The target, a TIR domain-containing protein from Pseudomonadota, has the sequence: MTHDLFVSYSQPDRNCAFAIVQRLEARGINVWIAPRDVSPSADWAAEIIDAIAGARLMLLIFSGSSNESDQVRREVERAVHKQLRILPFRIEDVLPSKSLEYFLSTQHWMDAFPPPLEPHVDRL

The starting design, a 66-residue minibinder, has the sequence: SPRTEEEEYEELRRAARAYAEKAAEGDAEEEERELYEALARRFGDMSEESLRRMHRVILVLAELMQ

Backbone model:
Amino acid sequence: MTHDLFVSYSQPDRNCAFAIVQRLEARGINVWIAPRDVSPSADWAAEIIDAIAGARLMLLIFSGSSNESDQVRREVERAVHKQLRILPFRIEDVLPSKSLEYFLSTQHWMDAFPPPLEPHVDRL
Amino acid sequence: SPRTEEEEYEELRRAARAYAEKAAEGDAEEEERELYEALARRFGDMSEESLRRMHRVILVLAELMQ
């Protein structure tokens, strides 16, 4: 099973992430995002690993909170291991932590998009 | 001279911003194409199918950055 995009976000960014996903799906992009797309009977960790392996791209919702999220870091590490291209989307004006910068260095996309004027892109 | 990573990303940022501004005006066809070409230059190792997928994602993200 494949999908166009795996969305990685930390819980404080949930509303922003789902607003972005709504826009992406309106354009016909096939998105996987937890918890919506986790199978009801599944081990969540295994489901996330399989979803990353089946994705064509990862969208990383980047903020101060995702910068400090162990779950986001594990997802990014897995994506890098699977050679999945990561597209960071900055929603706050913060720099990546050293650990995230290490994994994102081969993607070099963090500074391509200026941050939004608000920390949450839910006013859409 | 060899491009720096910053110069490369600045090209993509400029193309994405140009697209977003024209999309708000309702006529961004040229800017959409120019963004695709910039992506193709940056990510020349990707298949056409993968580039078009990334292009569609970035168009949506660019609109949200305005």

The site centres on hydrophobic target strands bearing Leu5, Leu57, Leu87 and Phe89, flanked by a helix bearing Ile20, Arg23, Leu24 and Arg27. The binder's third helix lies across this surface, its preceding loop meets target Arg85, and its first helix reaches the target loop around His108. All structures and effects on binding described here are computational estimates, not measurements. Each design is built on the best so far, termed the reference, and compared with it.

The first design examines Leu61 to Met and Met65 to Trp in the third helix. Leu61 rests on target Leu59, Leu87 and Phe89, and Met65 on target Phe113 and Pro114. Predicted binding is diminished. Met61 keeps the same partners, while Trp65 leaves Phe113 for target prolines 114 to 116, possibly a poor exchange.

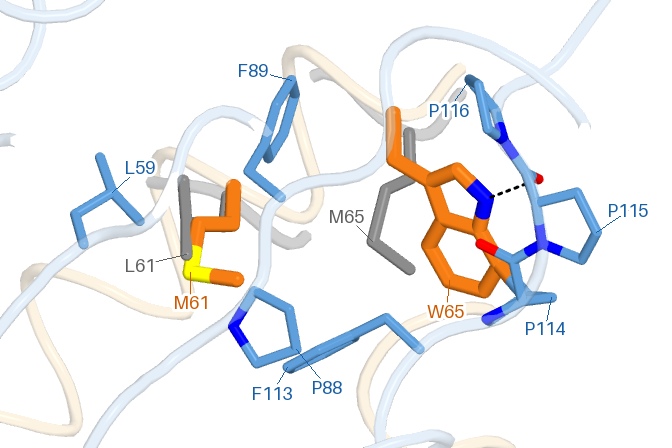
Leu61 to Met and Met65 to Trp near target Phe89 and Pro114, with old side chains gray, new ones orange and target residues blue. The close-ups each come from a single predicted structure, whose polar contacts are dashed; a bond that most other predictions lack is treated as absent in the text.

Arg13 to Lys alters a first-helix contact with target Asp111 and Ala112, and Arg56 to Leu a third-helix contact with target Gly28 and Ile29. This variant is a stronger predicted binder and becomes the reference. Both positions lose hydrogen bonds to the target backbone, but Leu56 lies against target Arg27 and Ile29, and binder Arg53 no longer crowds the like charge of target Arg56. Reduced repulsion may contribute.

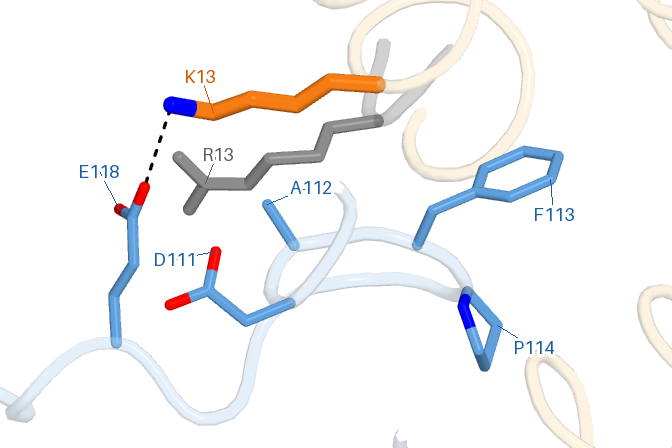
Arg13 to Lys beside target Asp111 and Ala112.

Leu61 to Ile and Leu64 to Gly replace residues touching target Leu59 and Phe89, and target Ile20 and Arg23, respectively. Under these mutations, the modelled interface becomes much weaker. Ile61 retains only Phe89, and Gly64 merely grazes Arg23. Lost hydrophobic packing is a likely cause, and glycine also tends to destabilise helices.

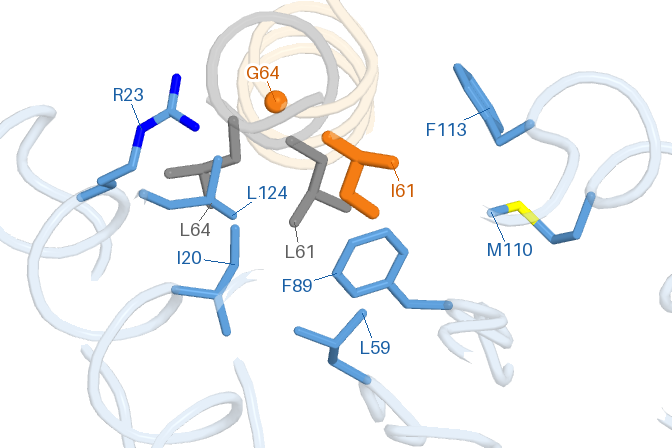
Leu61 to Ile and Leu64 to Gly near target Ile20, Arg23 and Phe89.

Leu39 to Phe changes a second-helix residue without lasting target contact, while Asp45 to Ala changes the loop residue salt-bridged to target Arg85. Relative to the reference, the pair makes a poorer predicted binder. Phe39 remains off the interface and Ala45 scarcely reaches Arg85, which also loses binder Met46, suggesting that the bridge helps seat the loop.

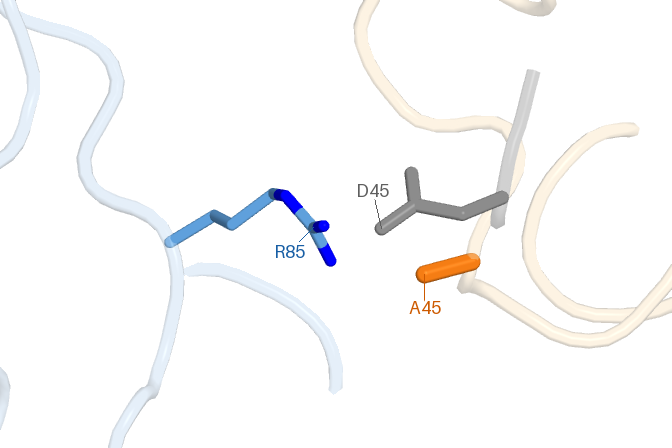
Asp45 to Ala beside target Arg85.

Phe43 to Tyr, in the loop against target Arg85, accompanies Arg53 to Leu and Val60 to Ile in the third helix. Arg53 forms a salt bridge with target Asp4, and Val60 touches target Arg23, Leu24 and Arg27. The mutant is expected to bind more avidly and becomes the reference. Tyr43 and Ile60 keep their partners, while Leu53 gives up the bridge and nestles among target Asp4, Ile29, Arg56 and Leu57. Broader packing may help, though no mutation can be credited separately.

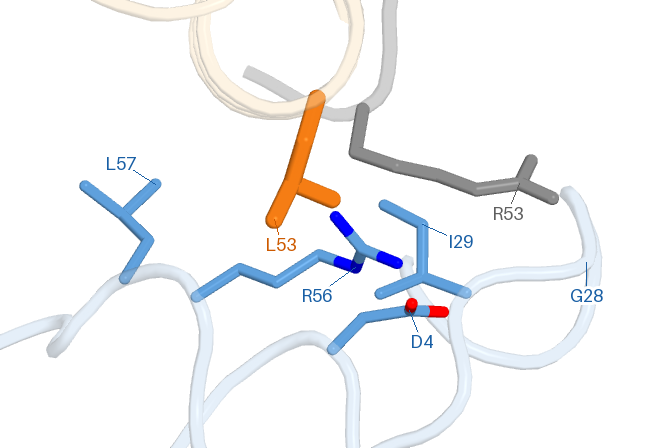
Arg53 to Leu among target Asp4, Ile29, Arg56 and Leu57.

Here Tyr9 to Ser, Ser50 to Glu and Val57 to Ile are examined. First-helix Tyr9 contacts target His108, Trp109 and Asp111; in the third helix, Ser50 brushes target Arg56 and Val57 meets target Leu5, Leu24 and Leu87. Predicted binding is essentially unaffected, and the reference stands. Ser9 keeps a hydrogen bond to the Asp111 backbone and Ile57 loses only Leu87, so the tyrosine ring seems dispensable.

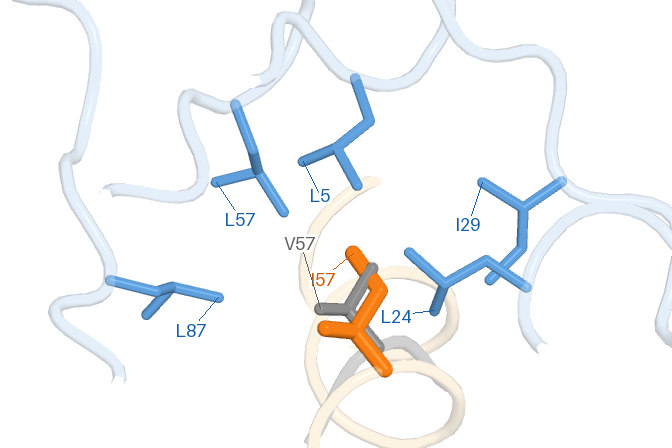
Val57 to Ile near target Leu5, Leu24 and Leu87.

Tyr43 to Lys, Leu53 to Tyr and Met54 to Lys alter a cluster whose target partners include Ile29, Leu57 and Arg85. This variant is a far weaker predicted binder. It docks differently, with Tyr53 against Leu57 and Arg85 and neither lysine engaged. Positive charges plausibly fare badly in place of side chains that packed against an arginine.

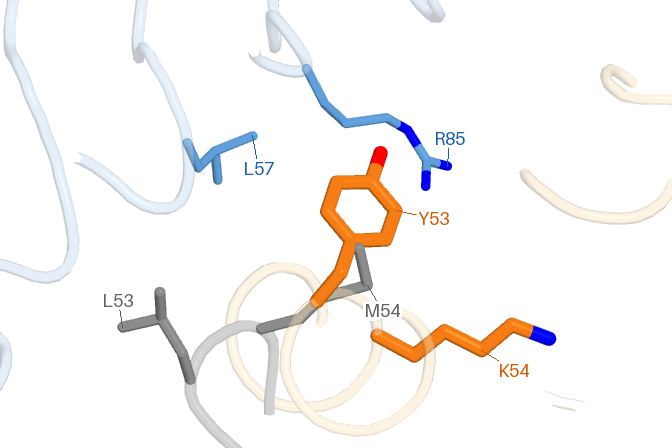
Leu53 to Tyr and Met54 to Lys near target Leu57 and Arg85, with the old binder overlaid on the new pose.

Arg3 to Lys and Glu8 to Leu affect residues near the binder's amino terminus that lack persistent target contacts. Under this pair, the computed interface becomes neither stronger nor weaker, and the reference is retained. Binder Tyr43 gains target His108, but neither new side chain engages the target, consistent with the neutral result.

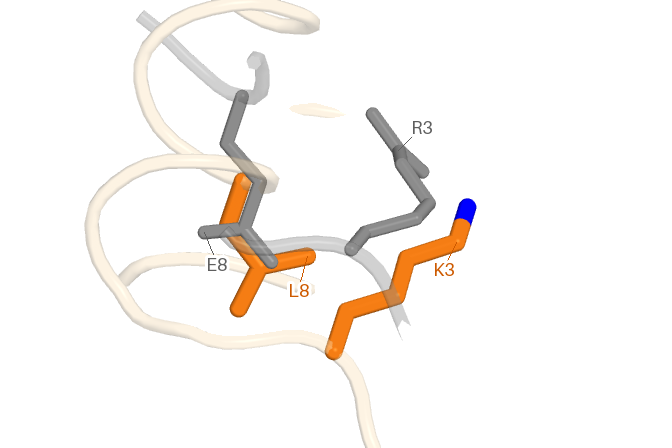
Arg3 to Lys and Glu8 to Leu, with no target residue near enough to draw.

Met46 to Phe, Glu49 to Ala and Leu56 to Phe span the loop and third helix, where the old residues touch target Arg85, Arg56 (faintly) and Ile29, respectively. Together they make a much poorer predicted binder than the reference. Both phenylalanines hold their contacts, but Ala49 disengages, and binder Tyr9 and Tyr43 lose target Trp109 and Arg85. The rigid rings may disturb packing elsewhere.

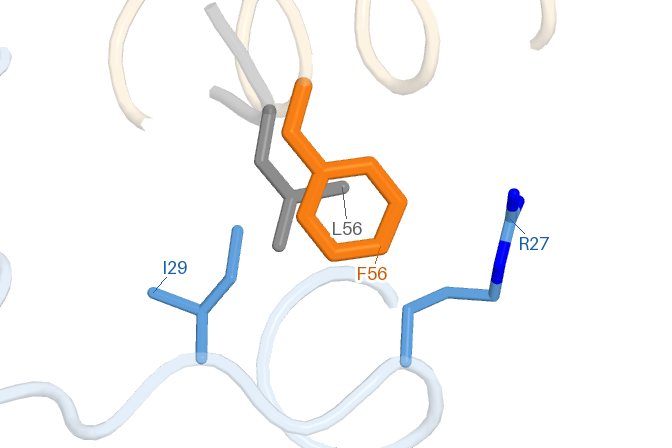
Leu56 to Phe beside target Arg27 and Ile29.

Glu49 to Gly changes the residue skimming target Arg56, and Leu61 to Tyr the one now seated on target Phe89 and Met110. The mutant is expected to bind far less avidly. The binder shifts, with Tyr61 reaching target Leu117 and hydrogen-bonding to the backbone of target Arg90. A large ring with a polar tip probably fits badly in leucine's place, although glycine may share the blame.

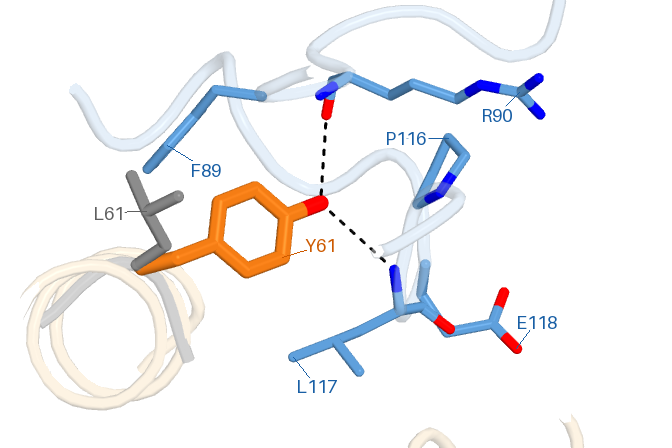
Leu61 to Tyr near target Phe89, Arg90 and Leu117, with the old binder overlaid on the new pose.

Next examined are Asp45 to Asn, Leu56 to Ala and Ile58 to Phe, at positions contacting target Arg85, Ile29 and Leu87, respectively. Computed binding is diminished. Ala56 keeps Ile29 and Phe58 adds target Phe113, but uncharged Asn45 loses the salt bridge. As with alanine, the missing negative charge is a plausible cause.

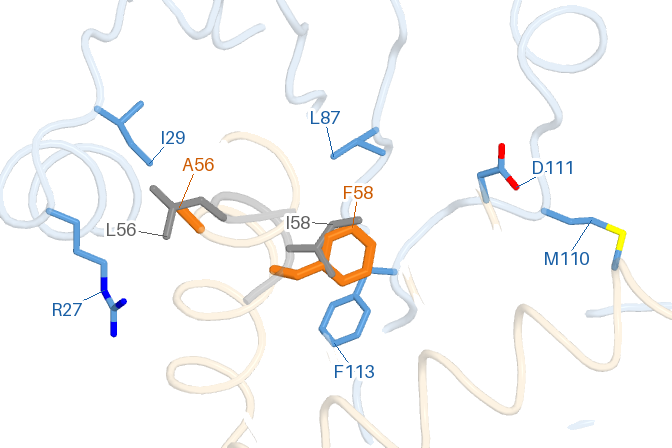
Ile58 to Phe and Leu56 to Ala near target Ile29, Leu87 and Phe113.

Glu49 to Trp and Leu61 to Val revisit the light contact with target Arg56 and the packing on target Phe89 and Met110. This variant is a much weaker predicted binder. Trp49 meets target Asp4 and Arg56, but the binder moves, Val61 trades Met110 for target Ile20, and binder Met65 loses target Phe89 and Phe113. Like isoleucine, beta-branched valine may have an unsuitable shape here.

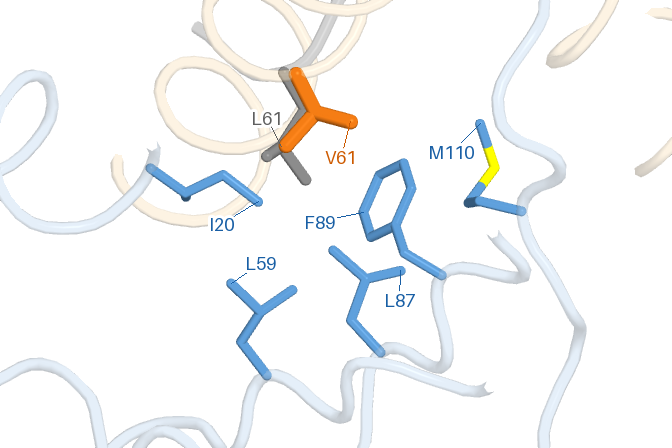
Leu61 to Val near target Ile20, Phe89 and Met110.

Tyr9 to Ser, at target His108 and Trp109, is paired with Leu53 to Arg, amid target Asp4, Ile29, Arg56 and Leu57. Under these mutations, modelled interface strength stays about the same, and neither is kept. Ser9 still touches His108, and Arg53 regains its bridge to Asp4, which may offset the lost hydrophobic packing.

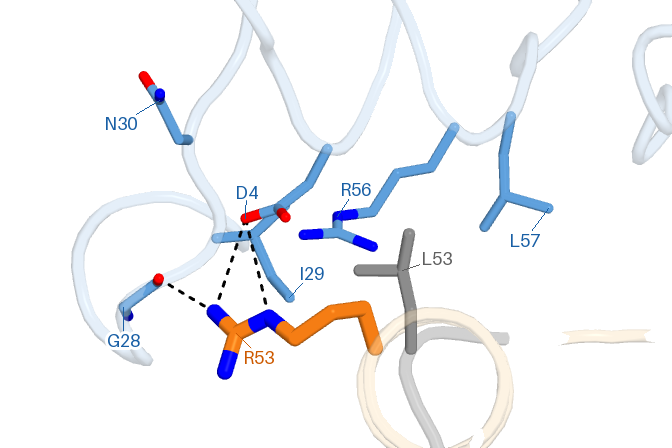
Leu53 to Arg near target Asp4, Gly28 and Arg56.

Lys13 to Arg alters a marginal contact with target Asp111, and Leu64 to Arg the packing against target Ile20 and Arg23. Relative to the reference, they make a poorer predicted binder. Arg13 forms a salt bridge with Asp111, but Arg64 loses Ile20, again suggesting that position 64 needs a hydrophobic side chain.

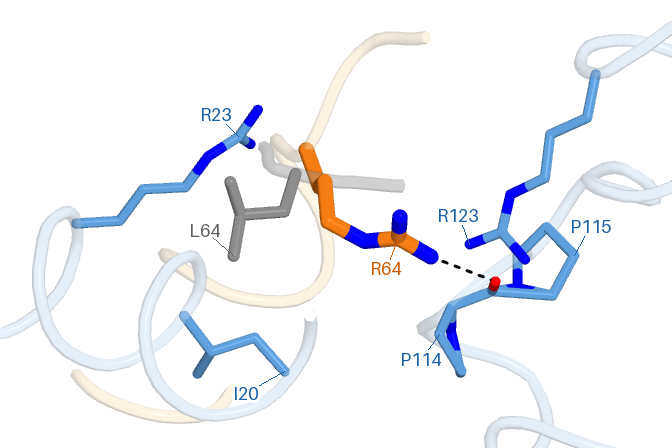
Leu64 to Arg beside target Ile20 and Arg23.

Glu8 to Leu, off the interface, is combined with Tyr9 to Ser, at the contact with target His108, Trp109 and Asp111. The mutant is expected to bind more avidly and becomes the reference. Ser9 hydrogen-bonds to His108, binder Leu12 and Lys13 close around that histidine, and binder Arg42 bonds to the backbone of target Thr106. The smaller residue may let the helix settle, but both mutations appeared earlier in neutral designs, so the benefit seems to depend on context.

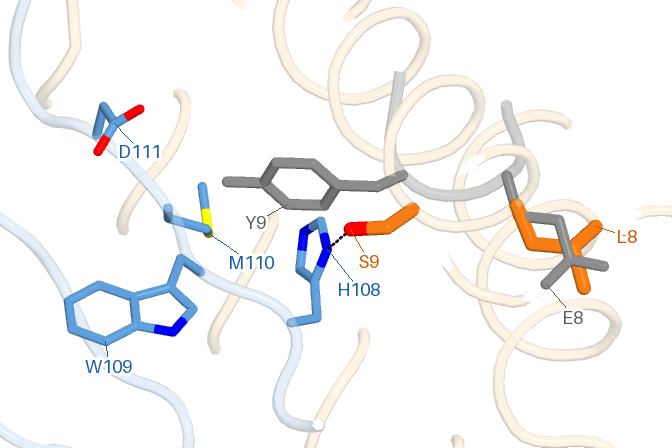
Tyr9 to Ser and Glu8 to Leu, with target His108, Trp109 and Asp111.

Ala23 to Lys, Arg42 to Ala and Leu59 to Arg, one per helix, are now examined; only Arg42 has a steady target partner, Thr106. Predicted binding is little affected, leaving the reference in place. Ala42 exchanges its hydrogen bond for contact with target His108, and Arg59 approaches the like charge of target Arg27. The bond to Thr106 thus appears inessential.

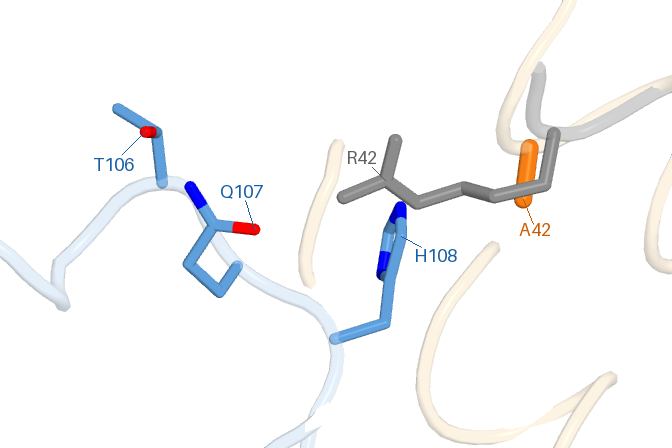
Arg42 to Ala near target Thr106 and His108.

Lys13 to Arg changes a residue now against target His108, and Leu53 to Gln the one among target Asp4, Ile29, Arg56 and Leu57. This variant is a far weaker predicted binder. Arg13 bridges to target Asp111, but the binder shifts, its first helix releases His108, and Gln53 makes only glancing contacts. Glutamine probably supplies neither leucine's packing nor arginine's charge pairing, though Arg13 may also contribute.

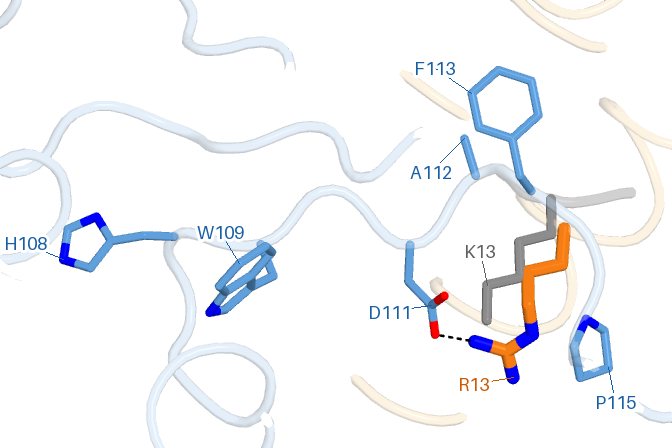
Lys13 to Arg near target His108 and Asp111.

The best design carries Glu8 to Leu, Tyr9 to Ser, Arg13 to Lys, Phe43 to Tyr, Arg53 to Leu, Arg56 to Leu and Val60 to Ile. It is predicted to bind far better than the starting design, with a confidently modelled interface.

Its sequence is: SPRTEEELSEELKRAARAYAEKAAEGDAEEEERELYEALARRYGDMSEESLRLMHLVILILAELMQ

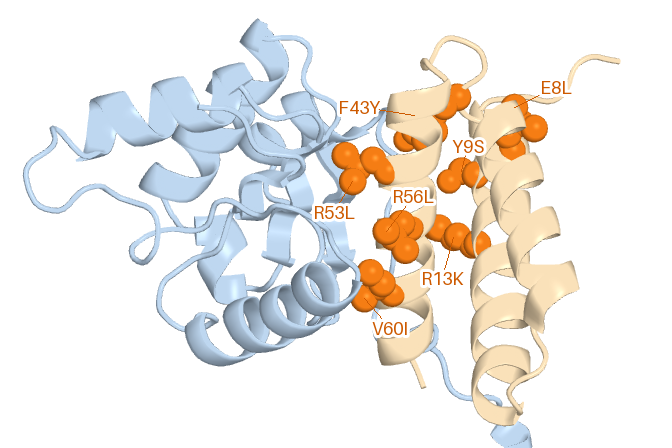
The final complex, with the target pale blue, the binder pale orange and side chains differing from the start as orange spheres.

The predictions favour a third helix with a largely aliphatic face: Leu53, Met54, Val57, Ile58 and Leu61 over the target strands, and Leu56, Ile60 and Leu64 toward the target helix. Leucine appears best at 61 and 64, whereas 53 also tolerates arginine. At the edges, they favour acidic Asp45, Glu49 and Glu63 opposite target Arg85, Arg56 and Arg27, and a small polar Ser9 joining Leu12, Lys13 and Tyr43 around target His108. Because mutations came in groups, the liabilities are inferred: beta-branched or aromatic residues at 61, glycine or arginine at 64, glutamine at 53, loss of charge at 45, and lysines facing target Arg85.